The target is a peptidylprolyl isomerase from Rhabditida, an order of nematodes; enzymes of this family speed up the cis-trans isomerisation of peptide bonds before proline. The starting design was an antibody Fv. Its heavy-chain residues carry the prefix H: and its light-chain residues L:, both numbered sequentially along the chain shown, and target residues are called target throughout. Structures and binding outcomes alike were computed with a structure prediction model and its interface scoring, and nothing was measured.

Target sequence: MEHKGGAPTGSDSQSKALASATAWREAVTHKIDESKCRKAETGDTIHQQYILHLEDGTFVDSSFSRNAPFIFQLNRGQVIKGMDIAMNGMCEGERRKVIIPSEYGYGDDGRPPQIPGKARLYFDITLEKLIKKDELMNDSHLTYHS

Starting design: VH: QVQLQESGPGLVAPSQSLSITCTVSGFSLSFNGVNWVRQPPGKGLEWLGMINLEGKGYYNSALKSRLSISKDNSKSQVFLKMNSLHTDDTARYYCARKAQEALDYWGQGTTLTVSS VL: DIVLTQSPASLSASVGETVTITCRASGNINSALAWYQQKQGKSPQLLVYYGSRLADGVPSRFSGSGSGTQYSLKINSLQPDDFGSYYCQHGYNSPYTFGGGTKLEIK

Predicted structure:
Amino acid sequence: MEHKGGAPTGSDSQSKALASATAWREAVTHKIDESKCRKAETGDTIHQQYILHLEDGTFVDSSFSRNAPFIFQLNRGQVIKGMDIAMNGMCEGERRKVIIPSEYGYGDDGRPPQIPGKARLYFDITLEKLIKKDELMNDSHLTYHS
Amino acid sequence: QVQLQESGPGLVAPSQSLSITCTVSGFSLSFNGVNWVRQPPGKGLEWLGMINLEGKGYYNSALKSRLSISKDNSKSQVFLKMNSLHTDDTARYYCARKAQEALDYWGQGTTLTVSS
Amino acid sequence: DIVLTQSPASLSASVGETVTITCRASGNINSALAWYQQKQGKSPQLLVYYGSRLADGVPSRFSGSGSGTQYSLKINSLQPDDFGSYYCQHGYNSPYTFGGGTKLEIK
């Protein structure tokens, strides 16, 4: 069993090594050139667009249907473990499809009534905007509207 | 570019079986679902079923006993099979890619005639 | 199964007019509602998804609105190219049913 945040092999990292024995699956669907990549790291603020389905195709939730991005701080326990793993190291503007096994999602209990226990989670994710931890803390008097 | 193309027998006798192949390109069946839809002449669209990423089929409740959807990811093909045909099954049959809770790319469709 | 009731079944309007087509769902579909245009002899084409978002390349004179169980497609300043049939479909859960369709004739 792979550890949380297991590193890719380093040759072709289209899937997480941690997921190979647990049905984790991942594909980059819109790639950002490495020279232009602003990478998501611990403590950064993520503005994410996402779509979530169950295995049978049932629609659970989407930022697009609410017309607002989902905003959270990476690796701060604000999202399921699988989402922190999936977003870590993504480039700003990158899009991925990720299948998260229940042990990195909502586990045996699920999140009733929408997500049953043991559910695999089918995500389309986009890192729409990245605010680096230092960018927020470097200005005196953070603006509420920027 | 995303493309889907249906290929089927055209004409089939009643009580026989239908088999239609959807060949896709420009996207992976490992990460995209495909839906089947039919349209009888002069009538509306009827959802038939879908195949999910893992290869499991989901079907129209009224047709479930006669339908089977399968795929071969390596050939980029999805297959629709329907048993026990009758003349009401005469229609144009489409395959389409599901994305964002909608069918964003459609094949051109193939016509099936079930002659009595 | 969720049933979509689409109205009107047919409608005639002149070039330049504005028309509205409605789609009512028998249960909440959480804005998972799509609109398609189908011209005579052609495959359907996606116009709107998530109730209000325009598909790429769709002219801005098309707009979708609604939430919960009530949805509408509005076509401003009708053009001759808008002739055809229109369908709603929900993408909430299987089966992904369609509305009965609306045939739009332009005169």
């Amino acid at each position: 069993m792979e550890h949380k945040g297991g590193a890719p092999t380093g040759s072709d990292s289209q899937s997480k090594a941690l997921a190979s024995a647990t049905a984790w699956r991942e594909a980059v669907t819109h790639k950002i050139d490495e020279s232009k990549c602003r990478k998501a790291e611990t403590g950064d603020t993520i503005h994410q667009q996402y779509i979530l389905h169950l295995e049978d195709g049932t629609f659970v939730d989407s930022s697009f249907s609410r017309n607002a991005p989902f905003i959270f701080q990476l690796n701060r326990g604000q999202v399921i473990k699988g989402m922190d793993i999936a977003m870590n190291g993504m480039c700003e503007g990158e899009r991925r499809k990720v299948i998260i096994p229940s042990e990195y999602g909502y586990g045996d209990d699920g999140r009733p009534p929408q997500i049953p226990g043991k559910a695999r989670l089918y995500f389309d994710i986009t890192l729409e905007k990245l605010i680096k931890k230092d960018e927020l803390m470097n200005d005196s008097h953070l603006t509420y509207h920027s | 570019q995303v493309q889907l193309q249906e290929s089927g027998p055209g004409l089939v006798a009643p009580s026989q079986s239908l088999s239609i192949t959807c060949t896709v390109s420009g996207f992976s069946l490992s990460f995209n679902g495909v839906n089947w839809v039919r349209q009888p002449p002069g009538k509306g669209l009827e959802w038939l079923g879908m195949i999910n990423l893992e290869g499991k089929g989901y079907y129209n409740s009224a047709l479930k006993s006669r339908l089977s959807i399968s795929k071969d990811n390596s050939k980029s093909q999805v297959f629709l099979k329907m048993n026990s045909l009758h003349t009401d099954d005469t229609a144009r049959y489409y395959c389409a890619r599901k994305a964002q809770e909608a069918l964003d790319y459609w094949g051109q469709g193939t016509t099936l005639t079930v002659s009595s | 199964d969720i049933v979509l009731t689409q109205s009107p079944a047919s409608l005639s309007a002149s070039v330049g007019e504005t028309v509205t087509i409605t789609c009512r769902a028998s249960g909440n579909i959480n804005s998972a509602l799509a609109w398609y245009q189908q011209k005579q002899g052609k495959s359907p084409q996606l116009l709107v998804y998530y109730g209000s978002r325009l598909a790429d390349g769709v002219p801005s004179r098309f707009s979708g609105s609604g939430s919960g169980t009530q949805y509408s497609l509005k076509i401003n300043s009708l053009q001759p190219d808008d002739f055809g049939s229109y369908y709603c479909q929900h993408g909430y859960n299987s089966p992904y049913t369609f509305g009965g369709g609306t045939k739009l004739e332009i005169k």

In the predicted complex, the antibody closed around the target loop from Glu55 to Phe59. From CDR-H2, the H:Asn52 side chain hydrogen-bonded to the backbone of target Glu55, and H:Tyr58 lay against target Asp56. The side chains of H:Lys98 and L:Tyr96 both hydrogen-bonded to the backbone of target Gly57. Target Phe59 was surrounded by L:Asn30, L:Ala32, L:Tyr50, L:Tyr92 and H:Glu101. To one side, H:Phe31 covered the strand residues Arg25, Glu26, Ala27, Lys97 and Ile99, while H:Leu53 met target Tyr122 and H:Glu54 formed a salt bridge with target Arg120. This design was the first baseline.

## Variant 1: L:Tyr50His

The mutation L:Tyr50His, in CDR-L2, made the variant much less likely to bind, by the model, and the baseline stayed as it was. L:Tyr50 had rested on target Phe59, Phe64 and Ser65. With histidine there, the model could not place the residue with confidence, so no new contacts can be described. A likely reason is that histidine, smaller and more polar than tyrosine, suits a surface built largely from phenylalanine poorly.

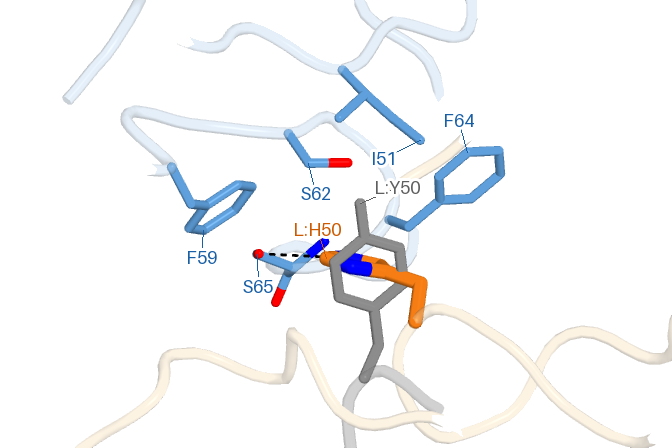
L:Tyr50His beside target Ile51, Phe59, Ser62, Phe64 and Ser65, with the old side chain in gray, the new one in orange and the target in blue. Throughout, dashed lines are the polar contacts of just the one model drawn; only those that persist from model to model count as bonds in the text.

## Variant 2: H:Phe31Tyr

The mutation H:Phe31Tyr, in CDR-H1, was expected to leave affinity about where it was, and the baseline was retained. H:Phe31 had covered five target residues: Arg25, Glu26, Ala27, Lys97 and Ile99. H:Tyr31 kept only Ala27 and Lys97, and H:Glu54 now sat near the like-charged target Glu55. Those changes would suggest a loss, so the contacts do not explain the even result. Both side chains are large and aromatic, which may be what counts most here.

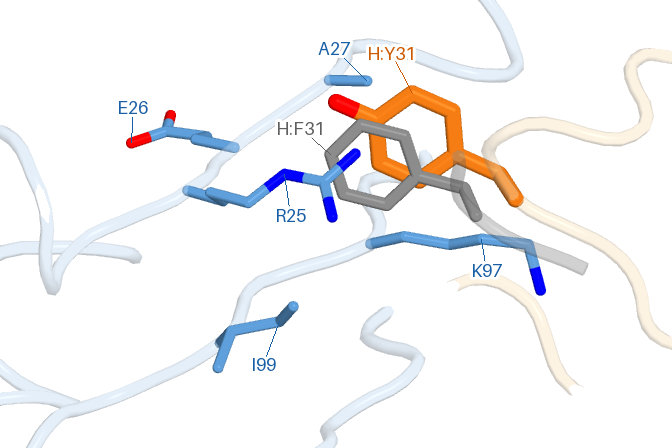
H:Phe31Tyr beside target Arg25, Glu26, Ala27, Lys97 and Ile99.

## Variant 3: L:Tyr50Phe

The mutation L:Tyr50Phe returned to the CDR-L2 position of the first variant, and this time it was expected to enhance affinity. It became part of the baseline. L:Phe50 kept its contacts with target Phe59 and Phe64, gave up Ser65, and added Ile51 and Ser62. Elsewhere, H:Glu101 no longer packed against target His53, and L:Arg53 lost its hydrogen bond to target Asn67. The likely reason for the gain is that phenylalanine keeps the aromatic ring but drops the polar hydroxyl, which suits a mostly nonpolar patch. The poor showing of histidine fits the same reading.

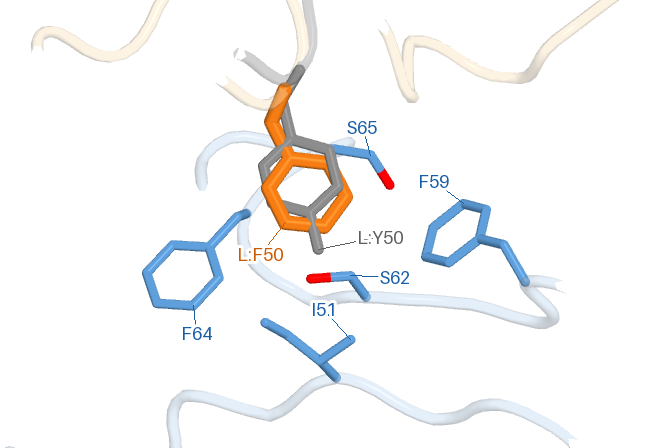
L:Tyr50Phe beside target Ile51, Phe59, Ser62, Phe64 and Ser65.

## Variant 4: L:Tyr92Leu

The mutation L:Tyr92Leu, in CDR-L3, ranked level with the baseline and was not carried forward. L:Tyr92 had packed against target Phe59 and shared a backbone-to-backbone hydrogen bond with it. L:Leu92 did both as well, and L:Asn30 gained a backbone hydrogen bond to target Ser65. Since the backbone bond does not depend on the side chain, and leucine is still a sizeable nonpolar group, it seems that an aromatic ring was not essential here.

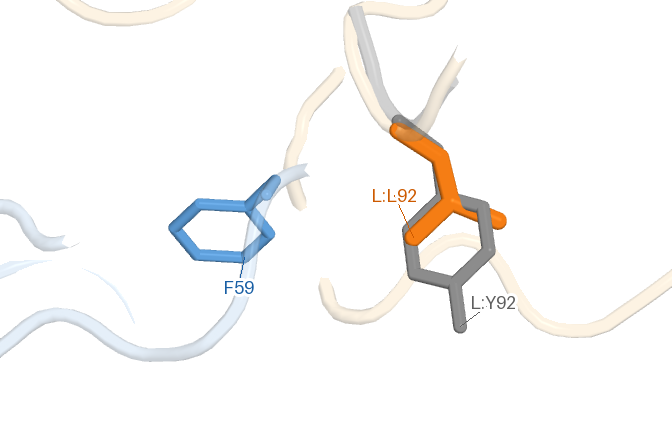
L:Tyr92Leu beside target Phe59.

## Variant 5: H:Glu101Phe

The mutation H:Glu101Phe, in CDR-H3, was expected to hurt badly, and the baseline did not change. H:Glu101 had packed against target Ile51 and Phe59 and hydrogen-bonded to target His53. The model found no reliable placement for H:Phe101. The swap removed a charged, hydrogen-bonding group and put a bulky nonpolar one in its place; either change may have been harmful, and this variant cannot separate them.

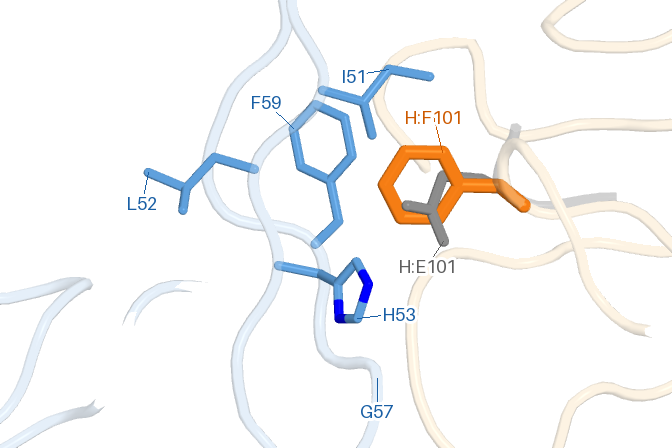
H:Glu101Phe beside target Ile51, Leu52, His53, Gly57 and Phe59.

## Variant 6: H:Glu54Asp

The mutation H:Glu54Asp, in CDR-H2, ranked lower than the baseline and was dropped. In the baseline, H:Glu54 formed salt bridges with target Arg25 and Arg120, hydrogen-bonded to target Tyr122 and packed against target Glu55. H:Asp54 kept only the contact with Glu55, a residue of the same charge. New hydrogen bonds from H:Ser30 to target Arg25 and from the backbone of L:Asn30 to target Ser65 did not make up for this. Aspartate carries the same charge on a shorter side chain, so reach was probably the problem.

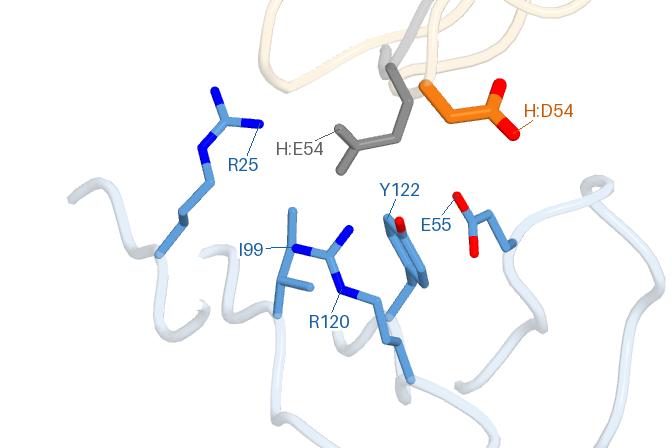
H:Glu54Asp beside target Arg25, Glu55, Ile99, Arg120 and Tyr122.

## Variant 7: H:Lys98Ser + L:Gly91Met

The paired mutations H:Lys98Ser, in CDR-H3, and L:Gly91Met, in CDR-L3, were together expected to reduce affinity, so the baseline was kept. The side chain of H:Lys98 had hydrogen-bonded to the backbone of target Gly57, whereas H:Ser98 made no lasting contact. L:Gly91 had only grazed target Phe59, and L:Met91 did little more, touching Gly57 and Phe59 lightly. H:Phe31 gained a backbone hydrogen bond to target Lys97, and H:Glu54 moved from packing on target Glu55 to packing on Tyr122. The lost lysine bond is a plausible cause, since serine is much shorter, but the two mutations were never tried apart.

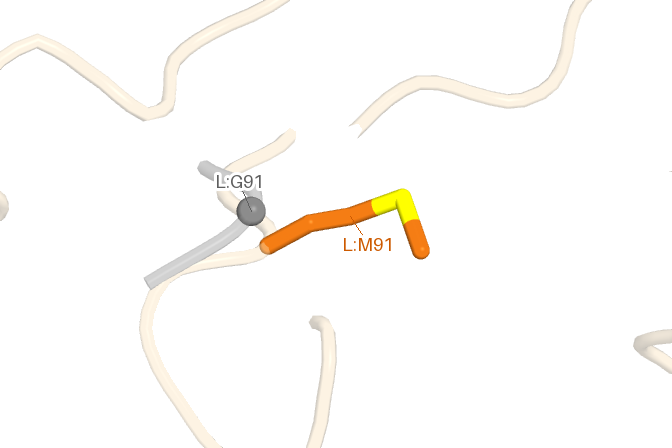
L:Gly91Met, with no target residue close enough to be drawn.

## Variant 8: L:Asn30Trp

The mutation L:Asn30Trp, in CDR-L1, came out neither more nor less likely to bind, by the model, and the baseline stood. L:Asn30 had packed against target Phe59, and so did L:Trp30. Meanwhile the neighbouring L:Ala32 lost its own contact with Phe59. The larger aromatic side chain may simply have taken over surface that was already covered.

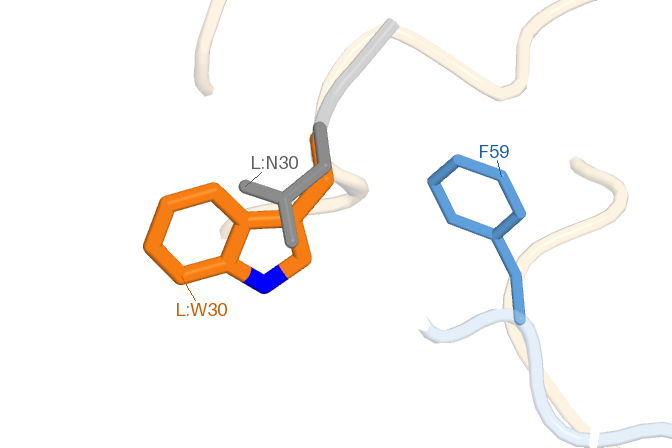
L:Asn30Trp beside target Phe59.

## Variant 9: H:Glu54Tyr

The mutation H:Glu54Tyr, at the CDR-H2 position already tested with aspartate, was expected to reduce affinity severely. The baseline remained in place. H:Tyr54 packed against target Glu55 and Tyr122, but the salt bridges to target Arg25 and Arg120 were gone, as was the hydrogen bond to Tyr122. A new hydrogen bond from L:Arg53 to target Asn67 was no remedy. Tyrosine has size but no negative charge, and next to two arginines that charge seems to be what was missed.

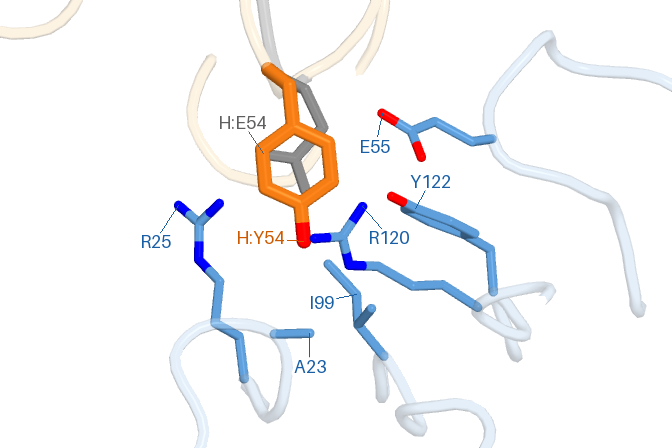
H:Glu54Tyr beside target Ala23, Arg25, Glu55, Ile99, Arg120 and Tyr122.

## Variant 10: L:Ala32Phe + L:Tyr92Val

The paired mutations L:Ala32Phe, in CDR-L1, and L:Tyr92Val, in CDR-L3, ranked far lower than the baseline, which was left unchanged. Both original residues had packed against target Phe59, and L:Tyr92 had also held its backbone-to-backbone hydrogen bond. Neither new residue could be placed with confidence. Large phenylalanine in place of small alanine may have crowded the site, but no variant isolated either mutation, so the cause stays open.

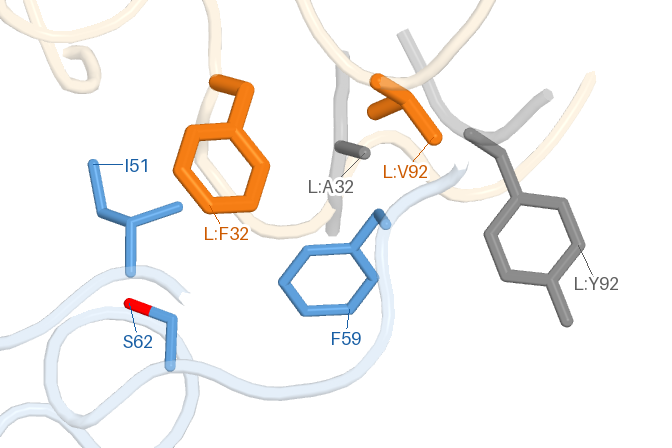
L:Ala32Phe and L:Tyr92Val beside target Ile51, Phe59 and Ser62.

## Variant 11: H:Gly33Phe

The mutation H:Gly33Phe, in CDR-H1, was expected to help, and it was carried forward into the baseline. H:Gly33 has no side chain and had made no steady contact with the target. H:Phe33 packed against target His53 and Gly57, and H:Glu54 added packing on target Tyr122. The gain probably came from filling unused space with a large aromatic group.

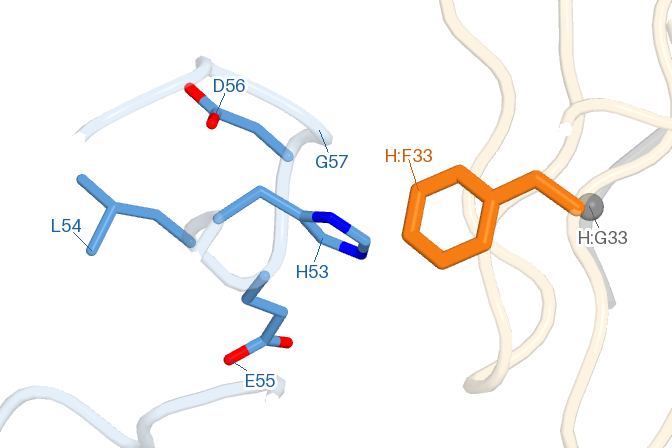
H:Gly33Phe beside target His53, Leu54, Glu55, Asp56 and Gly57.

## Variant 12: H:Leu53Arg

The mutation H:Leu53Arg, in CDR-H2, made binding much less likely, by the model, and was not kept. H:Leu53 had packed against target Ile99 and Tyr122. H:Arg53 still touched both and even formed a salt bridge with target Asp124, but it also brought its positive charge close to target Lys97. H:Glu54 lost its packing on target Glu55. Repulsion from the lysine, and the cost of putting a charge where a nonpolar side chain had been, probably outweighed the new salt bridge.

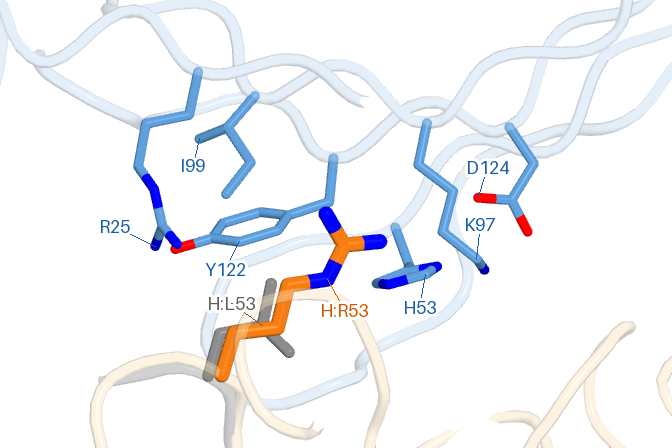
H:Leu53Arg beside target Arg25, His53, Lys97, Ile99, Tyr122 and Asp124.

## Variant 13: L:Tyr92Phe

The mutation L:Tyr92Phe, in CDR-L3, was expected to make no real difference to affinity, and the baseline carried on. L:Phe92 kept both the packing on target Phe59 and the backbone-to-backbone hydrogen bond with it. H:Glu101 lost its hydrogen bond to target His53, without a visible penalty. As with leucine, a sizeable nonpolar side chain appeared to be enough, and the tyrosine hydroxyl seemed dispensable.

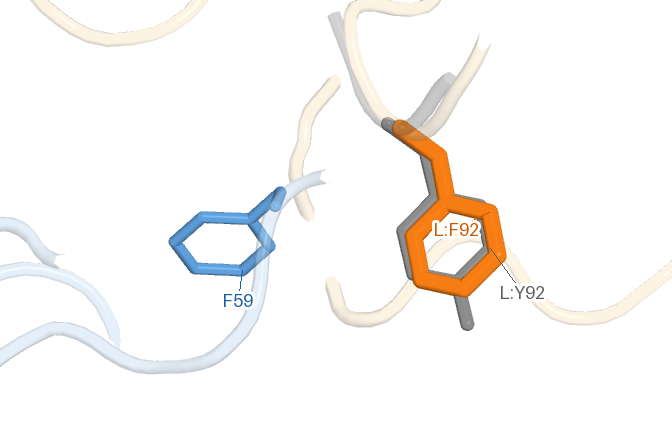
L:Tyr92Phe beside target Phe59.

## Variant 14: L:Arg53Glu

The mutation L:Arg53Glu, in CDR-L2, ranked about the same as the baseline and was not adopted. L:Arg53 had packed against target Phe64, and L:Glu53 did likewise. Reversing the charge changed little, presumably because the contact was with an uncharged residue and no salt bridge was at stake.

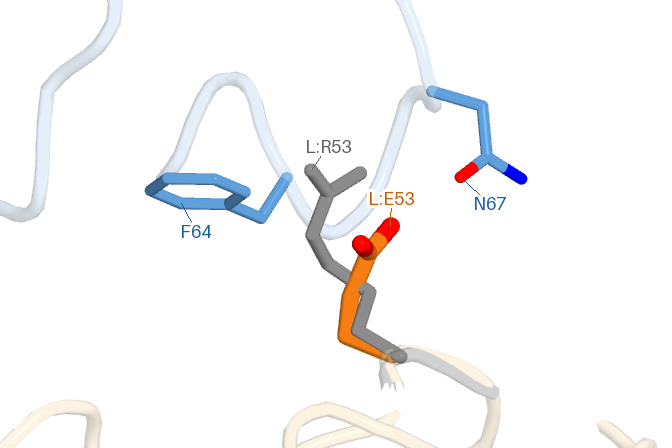
L:Arg53Glu beside target Phe64 and Asn67.

## Variant 15: H:Glu54Lys

The mutation H:Glu54Lys, again in CDR-H2, was expected to hurt, and the baseline kept its glutamate. That glutamate had paired with target Arg25 and Arg120 and touched Tyr122, at the price of sitting near the like-charged Glu55. H:Lys54 turned this around: it formed a salt bridge with Glu55 but brought its charge close to Arg120. The most likely reason for the loss is that one new pairing did not repay two lost ones and a fresh repulsion.

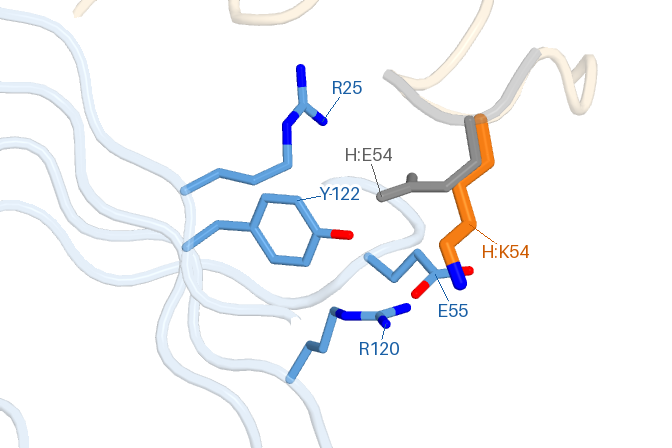
H:Glu54Lys beside target Arg25, Glu55, Arg120 and Tyr122.

## Variant 16: H:Ser30Tyr + H:Tyr58Phe

The paired mutations H:Ser30Tyr, in CDR-H1, and H:Tyr58Phe, in CDR-H2, were together expected to reduce affinity sharply, and neither was carried forward. H:Ser30 had made a backbone hydrogen bond to target Arg25; H:Tyr30 lost it and only skimmed Arg25 and Ile99. H:Phe58 packed against target Asp56 just as the tyrosine had. H:Glu54 also lost its packing on target Tyr122. The visible damage lay mostly around position 30, yet the contacts alone hardly account for so large a drop, and the pair was not separated.

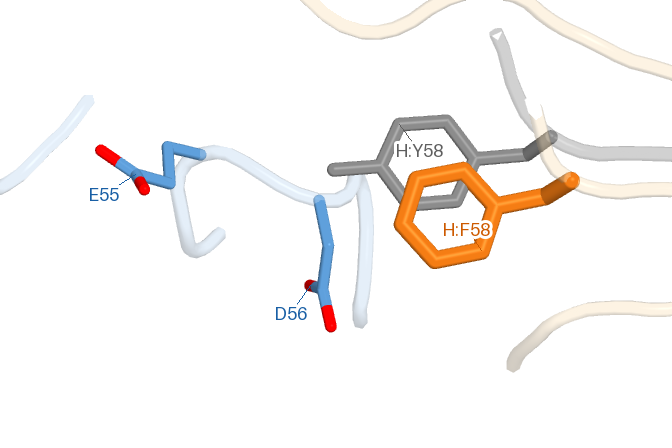
H:Tyr58Phe beside target Glu55 and Asp56.

## Variant 17: H:Asn32Trp + L:Ala32Pro

The paired mutations H:Asn32Trp, in CDR-H1, and L:Ala32Pro, in CDR-L1, share a number but sit on different chains. Together they made the variant more likely to bind, by the model, and both entered the baseline. H:Asn32 had only brushed target Lys97, while H:Trp32 packed against Thr29 and Lys97. L:Pro32 turned a light touch on target Phe59 into proper packing. Nearby, L:Ser31 gained a hydrogen bond and packing with target Ser65, and L:Tyr49, a framework residue, packed against target Phe64. The hydrogen bond from H:Glu101 to target His53 was lost. Greater nonpolar contact on both chains may explain the gain, but the share due to each mutation is unknown.

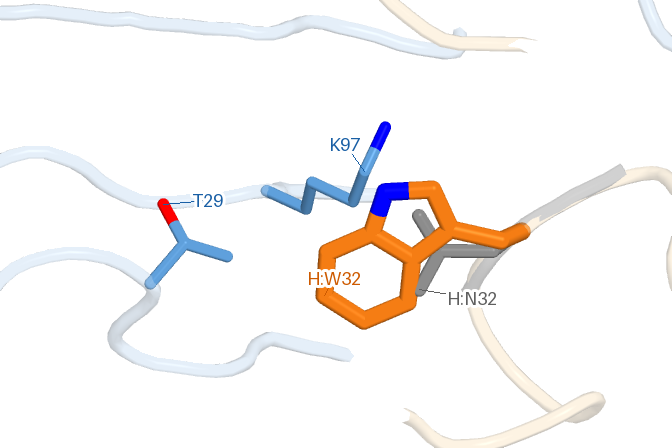
H:Asn32Trp beside target Thr29 and Lys97.

## The final design

The last baseline was the best design overall, and it was predicted to be far more likely to bind than the starting one. It carried L:Tyr50Phe, H:Gly33Phe, H:Asn32Trp and L:Ala32Pro, and the model was confident of its interface.

Final design: VH: QVQLQESGPGLVAPSQSLSITCTVSGFSLSFWFVNWVRQPPGKGLEWLGMINLEGKGYYNSALKSRLSISKDNSKSQVFLKMNSLHTDDTARYYCARKAQEALDYWGQGTTLTVSS VL: DIVLTQSPASLSASVGETVTITCRASGNINSPLAWYQQKQGKSPQLLVYFGSRLADGVPSRFSGSGSGTQYSLKINSLQPDDFGSYYCQHGYNSPYTFGGGTKLEIK

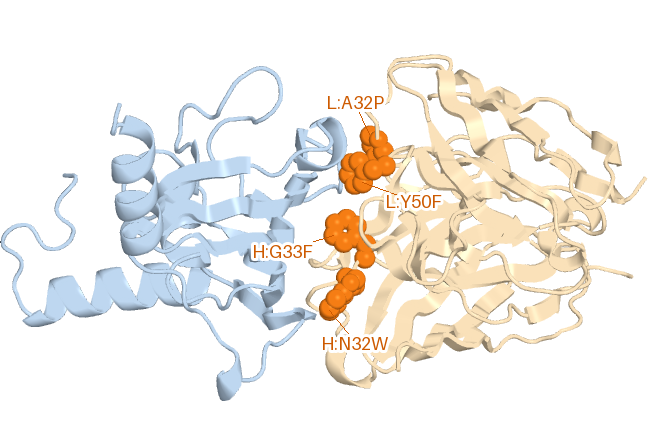
The whole final complex, with the target in pale blue, the binder in pale orange and the side chains that differ from the start as orange spheres.

## What this target wants from a binder

The predictions favored a binder that closed around the loop from target Glu55 to Phe59 and buried Phe59 under nonpolar side chains. Position L:50 was the clearest case: phenylalanine ranked above tyrosine, and histidine far below it. At L:92, tyrosine, phenylalanine and leucine were interchangeable, all keeping the backbone hydrogen bond; valine was seen only in a failed pair.

In CDR-H1, aromatic side chains did well. Phenylalanine at H:33 helped by itself, phenylalanine and tyrosine were equal at H:31, and tryptophan at H:32 was part of a successful pair. That was no licence to add bulk everywhere, since the pair containing H:Ser30Tyr fared very badly.

H:54 called for glutamate, with both its charge and its length, to face target Arg25 and Arg120. Aspartate, tyrosine and lysine all ranked lower. H:53 favored nonpolar leucine, and a positive charge there, close to target Lys97, was best avoided. Glutamate at H:101 was far better than phenylalanine, although its hydrogen bond to target His53 could be lost without apparent harm.

Some lessons remain tentative. Keeping H:Lys98 for its bond to the Gly57 backbone looks sensible, and proline at L:32 looks safer than phenylalanine, but both rest on paired mutations. L:30 and L:53 tolerated very different side chains, so they offered room for change but little predicted gain.